# Editing a minibinder against a bacterial acetyltransferase

Our target was an acetyltransferase from Pseudomonadota, or possibly one domain of it. The site combined a helix rich in arginines and aromatic residues with neighbouring strands and loops.

Here is the target: MKNEDAMTESTERLIVPVTDLPEEQAASWLGAAEAVHRQLRPAIPDPYAGHMRAMIAQGAEMAVLAEGGLVRAVAVYRCYLTTYRGFRFYVDDLVTDEASRSCGHGEALLGWLRQRAQQRGCQALDLDSGVQRARAHRFYFREGMSITAYSFSQTLVENR

And here is the 64-residue starting binder: MPKYLEGFTEAEEIQMLKSAPLIVEMIIIEALKNGNPDLLNKSPDELMEVYAQRLKEAGSKDDV

Predicted complex (target, then binder):
Amino acid sequence: MKNEDAMTESTERLIVPVTDLPEEQAASWLGAAEAVHRQLRPAIPDPYAGHMRAMIAQGAEMAVLAEGGLVRAVAVYRCYLTTYRGFRFYVDDLVTDEASRSCGHGEALLGWLRQRAQQRGCQALDLDSGVQRARAHRFYFREGMSITAYSFSQTLVENR
Amino acid sequence: MPKYLEGFTEAEEIQMLKSAPLIVEMIIIEALKNGNPDLLNKSPDELMEVYAQRLKEAGSKDDV
């Protein structure tokens, strides 16, 4: 156990379910998440907060891992009923800040997502990871996930 | 124990083995797309070794 007086949660690490917060606080965290989130998704349209609010209006949620008020990891996820996996928890994005990688941030945030999914009664936690993302694949295997399907894609807008 | 699992934790090994048929197929698809005939001549275990080596080399330097 860490030394309570000098040490850890009060000064360092929090997981903040941003979309559970009152709007003013949520807006502050959206602004703080942008730089880390764009490391995974550089092409999120500007303004970032506007795009994220549109996603939230469609049912997306966000949680961040913060240390000293600085965002170190970002998750965007959804929870919805399906025809084939019961109530499904889908992780759109999971990214850790490259400057503080290998600090257990991904493990902590994914663990939190798993608990949130269980609290919501979800039967599955699913995500997609690009075939080129070998480090992410190893992390997901370590966390107990396996590859189960192919993703098929057709681009519909050529000038984008 | 397949040699391509050396250097992974037990948790990683379990999920890699569960995923192996799809991993093998993914690498074959990649080889067809990119015109890499050397990969097309490899056995499933050899293809898993290629993938395992990618995981080992990716380390903490690549982003998710």

Everything you will see, structures and outcomes alike, came from computational prediction rather than measurement.

The binder met the target through its first and third helices and the loops at either end. We compared each mutant with the reference, the best design up to that point, and edits were carried forward only when their mutant became the reference. To keep the chains apart, remember that every residue numbered above 64 belongs to the target.

## L55Y/D62Q

Let's begin in the binder's third helix, where L55 rested against target A134, R138 and F141. D62, in the tail, grazed R101 and R135. This mutant was predicted to be severely deleterious, and no reliable binding arrangement emerged. Tyrosine may have been too large for the leucine's space, though the tail changed too.

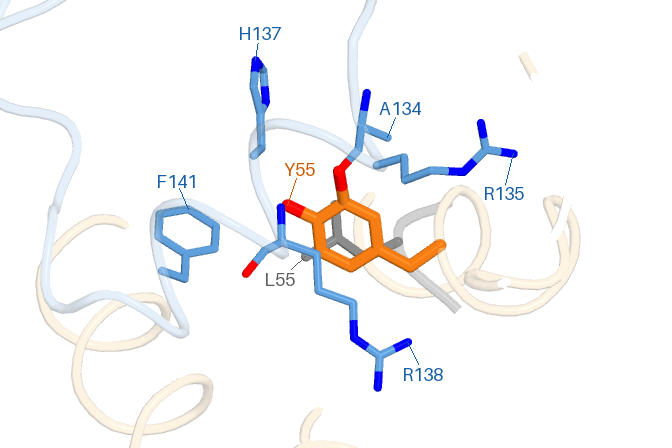
L55Y is shown near target A134, R138 and F141, with the old side chain gray, the new one orange and target residues blue. Only one of the repeated predictions is pictured each time, with dashes for its possible hydrogen bonds; the description keeps to bonds found in a majority of the models.

## S19Y/R54V

S19, in the first helix, touched target F141 and I147 and hydrogen-bonded to the I147 backbone, while R54 only brushed A134. Together, the edits were expected to reduce affinity sharply. The binder could not be placed with confidence, perhaps because tyrosine could not reproduce serine's short-range bond.

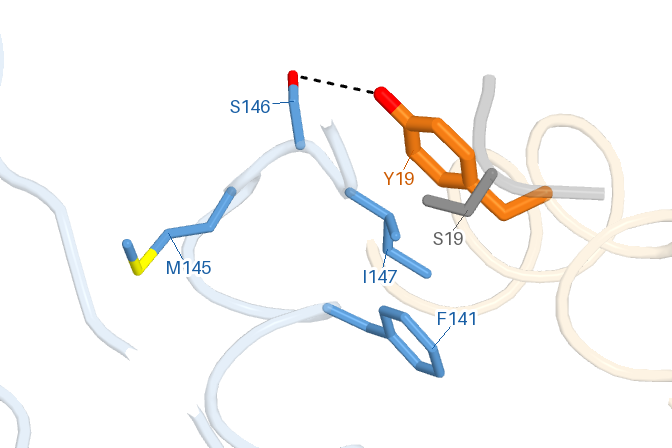
S19Y appears beside target F141, S146 and I147.

## L22W/E25W

Further along that helix, L22 lay against target I147, T148 and Y150, and E25 hydrogen-bonded to Y150. Two tryptophans here were predicted to be very harmful. No trustworthy complex formed, and crowding against the target strand was a plausible cause.

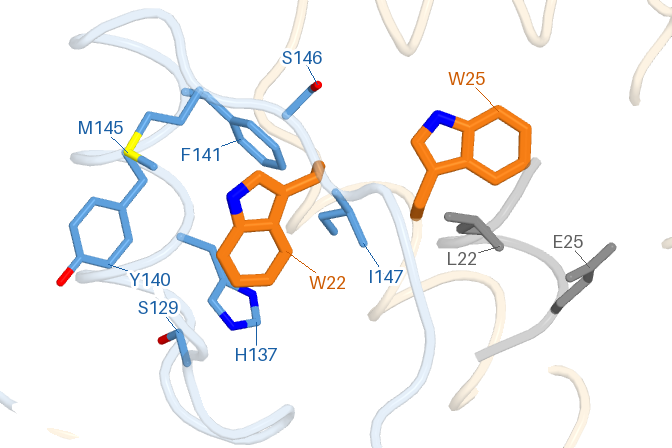
L22W/E25W is laid onto the earlier design's pose, with target H137, F141 and I147.

## Q15N/E25G

Here E25, the partner of Y150, changed along with Q15, which touched target F141, G144, M145 and S146. The pair was predicted to be beneficial and became the reference. N15 hydrogen-bonded to the F141 backbone, suggesting that the shorter amide fitted better. G25 hardly reached Y150, but binder L22 gained a backbone hydrogen bond to it. Either edit could have contributed.

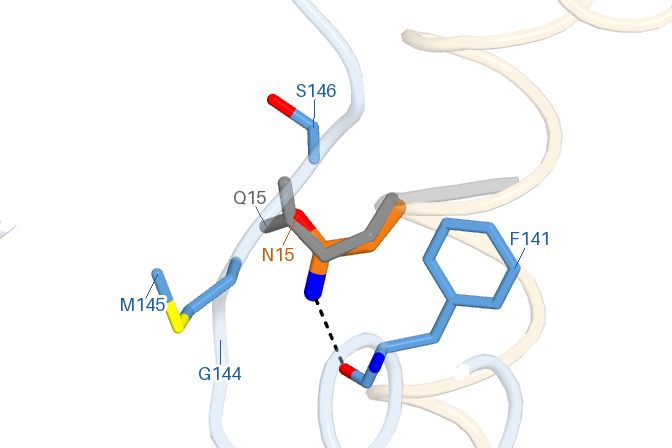
Q15N is shown with target F141, G144, M145 and S146.

## Y51H/D62Y

In the third helix, Y51 hydrogen-bonded to target H137 and leaned on F141, while D62 now touched G104. This combination was expected to reduce affinity. H51 kept F141 but lost the hydrogen bond, possibly for lack of reach. Y62 met R101 and R135, and binder I23 lost contact with I147.

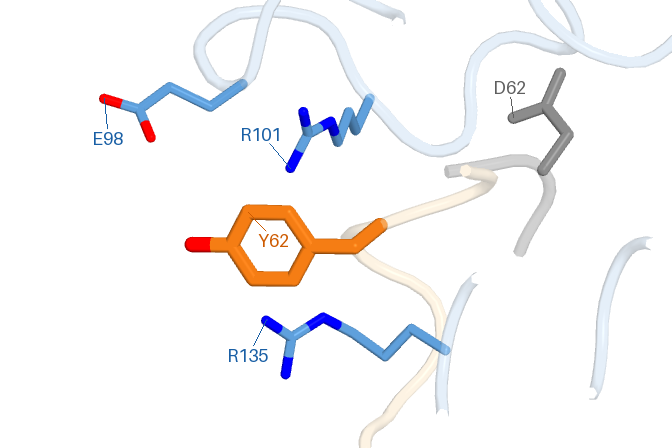
D62Y is shown near target R101 and R135, with the old binder laid onto the new pose.

## G59W/S60Y

Binder loop residues G59 and S60 both skimmed target R138. Making them aromatic was predicted to be neutral, so the reference stayed. W59 settled against R138 and R142, while Y60 found no lasting partner. Notice that added contact did not guarantee improvement.

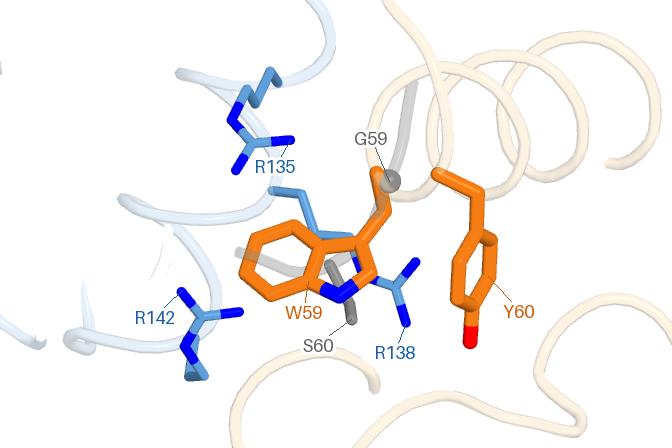
G59W/S60Y appears with target R135, R138 and R142.

## M16S/Y51L

M16 and Y51 approached target F141 from different binder helices, with Y51 also bonding to H137. Replacing both was predicted to be highly deleterious and left the binding mode uncertain. Smaller side chains probably uncovered F141, and leucine had no hydroxyl to offer H137.

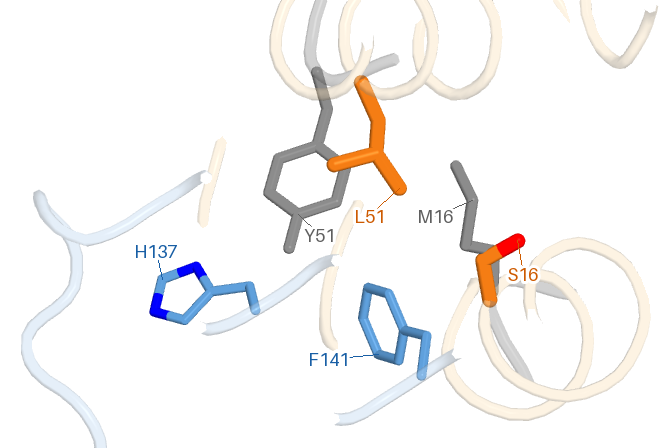
M16S/Y51L is shown beside target H137 and F141.

## E12D/L55K

E12 formed salt bridges with target R138 and R142, while L55 contacted A134, R138 and F141. We would expect this mutant to reduce affinity greatly: it yielded no dependable placement. Aspartate shortened the acid's reach, and lysine put positive charge near R138, so either could have been responsible.

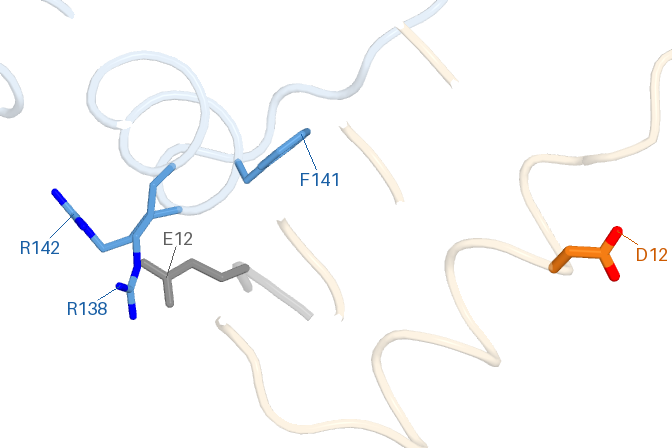
E12D is laid onto the earlier design's pose, beside target R138, F141 and R142.

## E30Q/K61E

E30, in the first helix, had no stable partner, and the tail's K61 lightly touched target S102, F139 and R142. These edits were predicted to be harmless but brought no advantage and were dropped. Q30 reached V131, while E61 remained marginal, which may explain why reversing its charge mattered little.

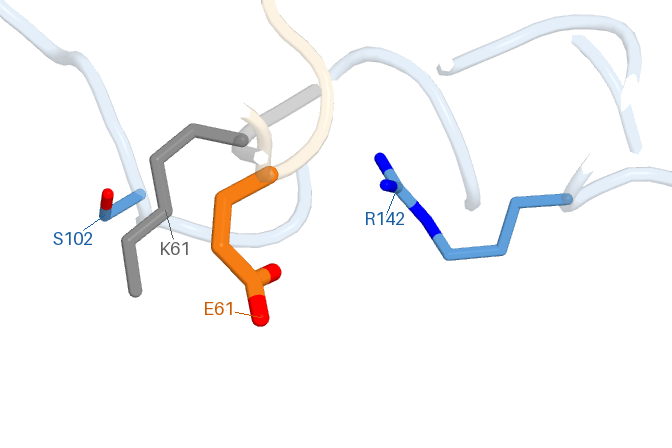
K61E appears near target S102 and R142.

## A58V/D62A

At the end of the third helix, A58 sat against target A134 and R135, while D62 touched G104. This mutant was predicted to be helpful and became our reference. V58 extended its packing to R138, and A62 met R135 and made a backbone hydrogen bond to R142. Binder G59 and D63 gained backbone bonds too, suggesting that the edits together seated the tail better.

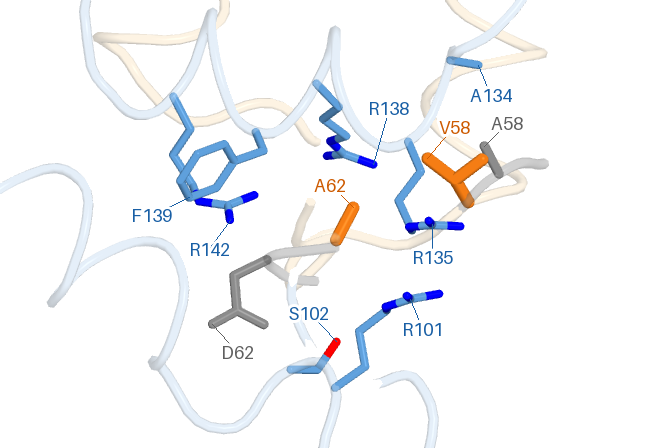
A58V/D62A is shown among target A134, R135, R138 and R142.

## I29L/V64K

I29 grazed target Y150, whereas the terminal V64 nestled among L94, V95, A136, F139 and Y140. The edits were predicted to be strongly harmful. L29 had no steady contact, and K64 shifted toward target D92 and D93, close to the like charge of target R41. Its new hydrogen bonds probably could not repay the lost hydrophobic packing.

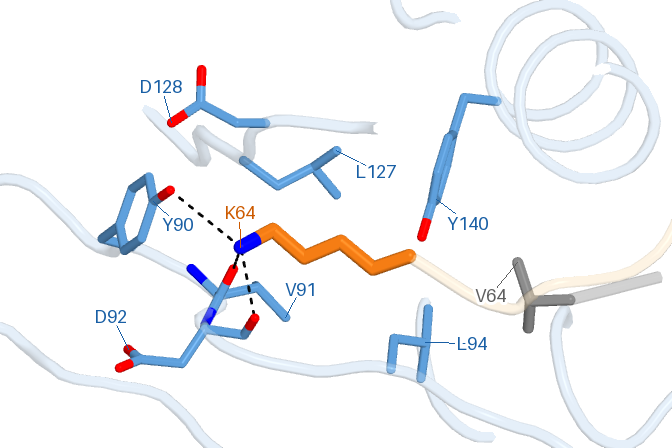
V64K is shown near target D92, L94 and Y140, with the old binder laid onto the new pose.

## N15Q/A62D

Now consider restoring two starting residues. N15 bonded to the backbone of target F141, and A62 contacted R135 and R142. The reversal was expected to reduce affinity substantially. Q15 lost that bond, and although D62 bonded to S102, binder G59 and K61 lost backbone bonds. Both the longer amide and a disturbed tail may have mattered.

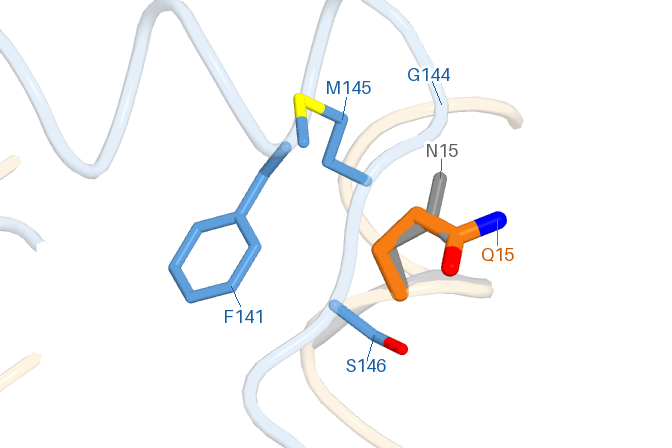
N15Q appears beside target F141, G144, M145 and S146.

## T9N/P21E

T9, just before the first helix, brushed target R142, and P21, within it, brushed Y150. This pair was expected to enhance affinity and became the reference. Both new residues stayed peripheral, but binder K18 gained contact with S146 and M26 a backbone bond to Y150. Removing proline may have relaxed the helix, although that edit was never tested alone.

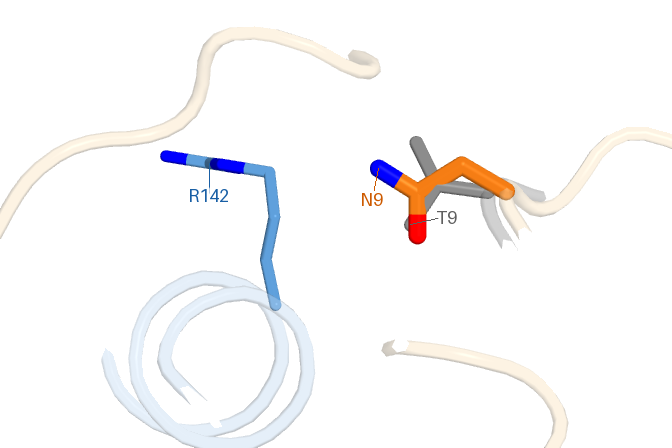
T9N is shown next to target R142.

## A11S/N41K

Binder A11 lay against target R142, while binder N41, in the second helix, had no regular target contact. The mutant was predicted to be neutral and was not kept. S11 bonded to the backbones of F141 and R142, but K18 lost S146, so gains and losses may have cancelled.

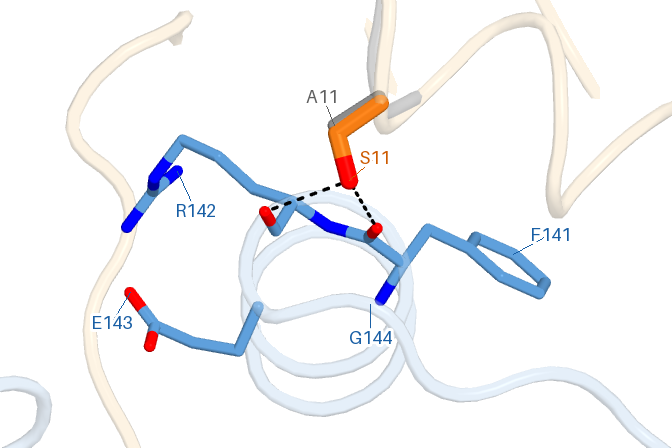
A11S appears with target F141, R142, E143 and G144.

## E6K/A62D

E6, in the opening loop, made no lasting contact, and A62 rested on target R135. Changing both was predicted to be deleterious. D62 formed a salt bridge with R135, yet binder G59 and D63 lost backbone bonds and V64 lost V95. As in N15Q/A62D, aspartate seemed to rearrange the tail at a cost.

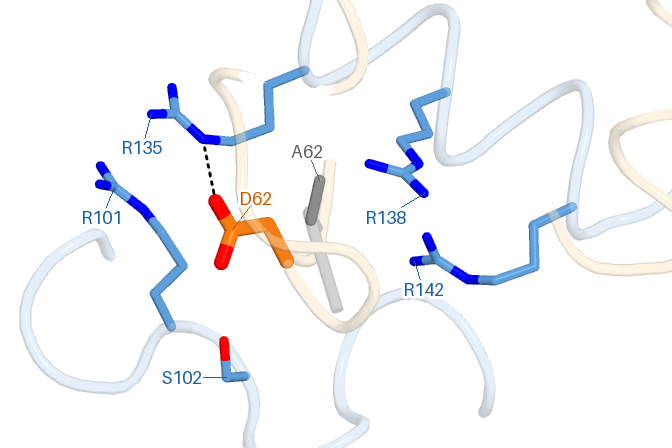
A62D is shown near target S102, R135 and R142.

## E13R/S60P

E13, in the first helix, had no steady partner, while S60 bonded through its backbone to target R142. These edits were predicted to be harmless, leaving the reference unchanged. R13 stayed unengaged and P60 kept the bond, suggesting that the serine hydroxyl was dispensable.

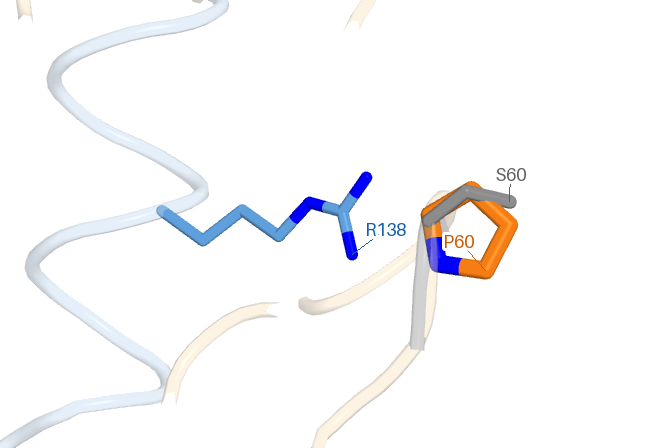
S60P appears beside target R138.

## A11E/A62H

These two binder alanines touched target R142 and R135, respectively. Enlarging them was predicted to be very harmful. E11 contacted R142 and G144 without forming a salt bridge, and H62 moved to S102. Binder V58, G59 and S60 all lost arginine contacts, so histidine may have displaced the tail.

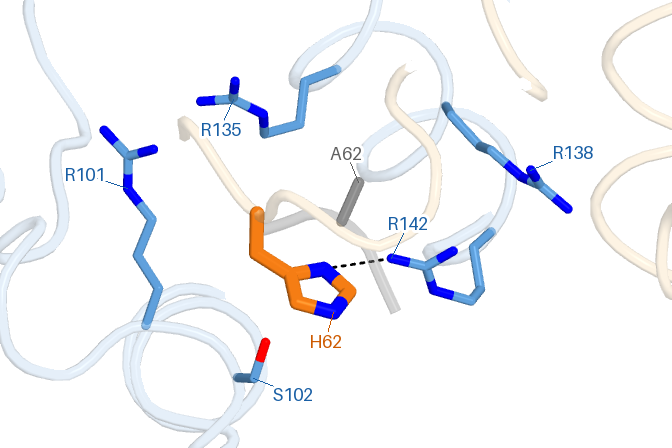
A62H is shown among target S102, R135, R138 and R142.

## E12R/G59A

Both binder residues held target R138, E12 by a salt bridge and G59 through its backbone. The mutant was expected to reduce affinity drastically, and no convincing complex emerged. Repulsion between R12 and the target arginines was a likely cause, though alanine may also have restricted the loop.

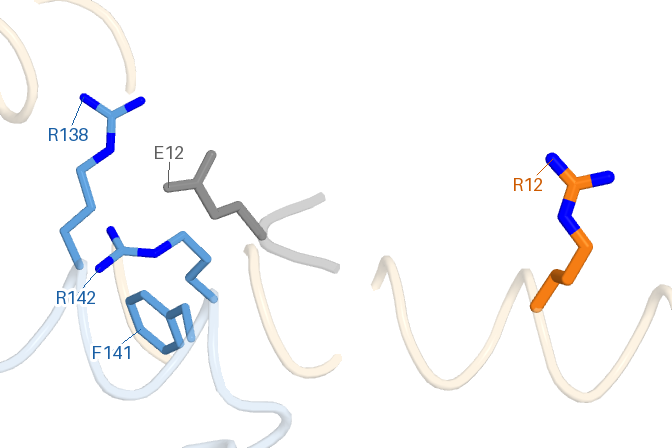
E12R is laid onto the earlier design's pose, near target R138, F141 and R142.

## Q15N/E25G/A58V/D62A/T9N/P21E

The best design combined these edits, which together were predicted to be highly beneficial relative to the start, and its interface was modelled with confidence.

Here is its sequence: MPKYLEGFNEAEEINMLKSAELIVGMIIIEALKNGNPDLLNKSPDELMEVYAQRLKEVGSKADV

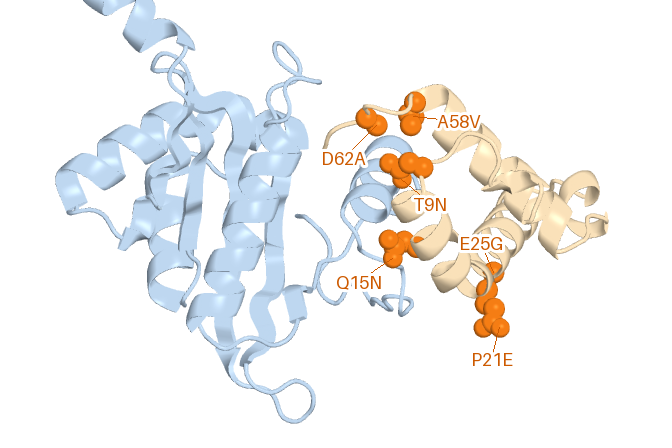
The final complex shows the target in pale blue and the binder in pale orange, with side chains that differ from the start as orange spheres.

So what did this target want? Because edits came in pairs, our lessons about single positions remain inferences. The predictions favored hydrophobic cover for target F141 from binder M16, Y51 and L55, with the tyrosine also bonding to H137. They favored short polar side chains at binder positions 15 and 19 to bond with the target backbone, and leucine at 22, in a helix without P21, along the strand from I147 to Y150.

Around the target arginines, the predictions favored glutamate at binder position 12, valine at 58 and alanine at 62, with the tail's backbone supplying hydrogen bonds and V64 filling a hydrophobic pocket. They disfavored mutants with positive charge at 12, 55 or 64, large aromatics at 19, 22 or 55, or a residue larger than alanine at 62. Above all, they favored preserving this close fit over adding contacts at its edges.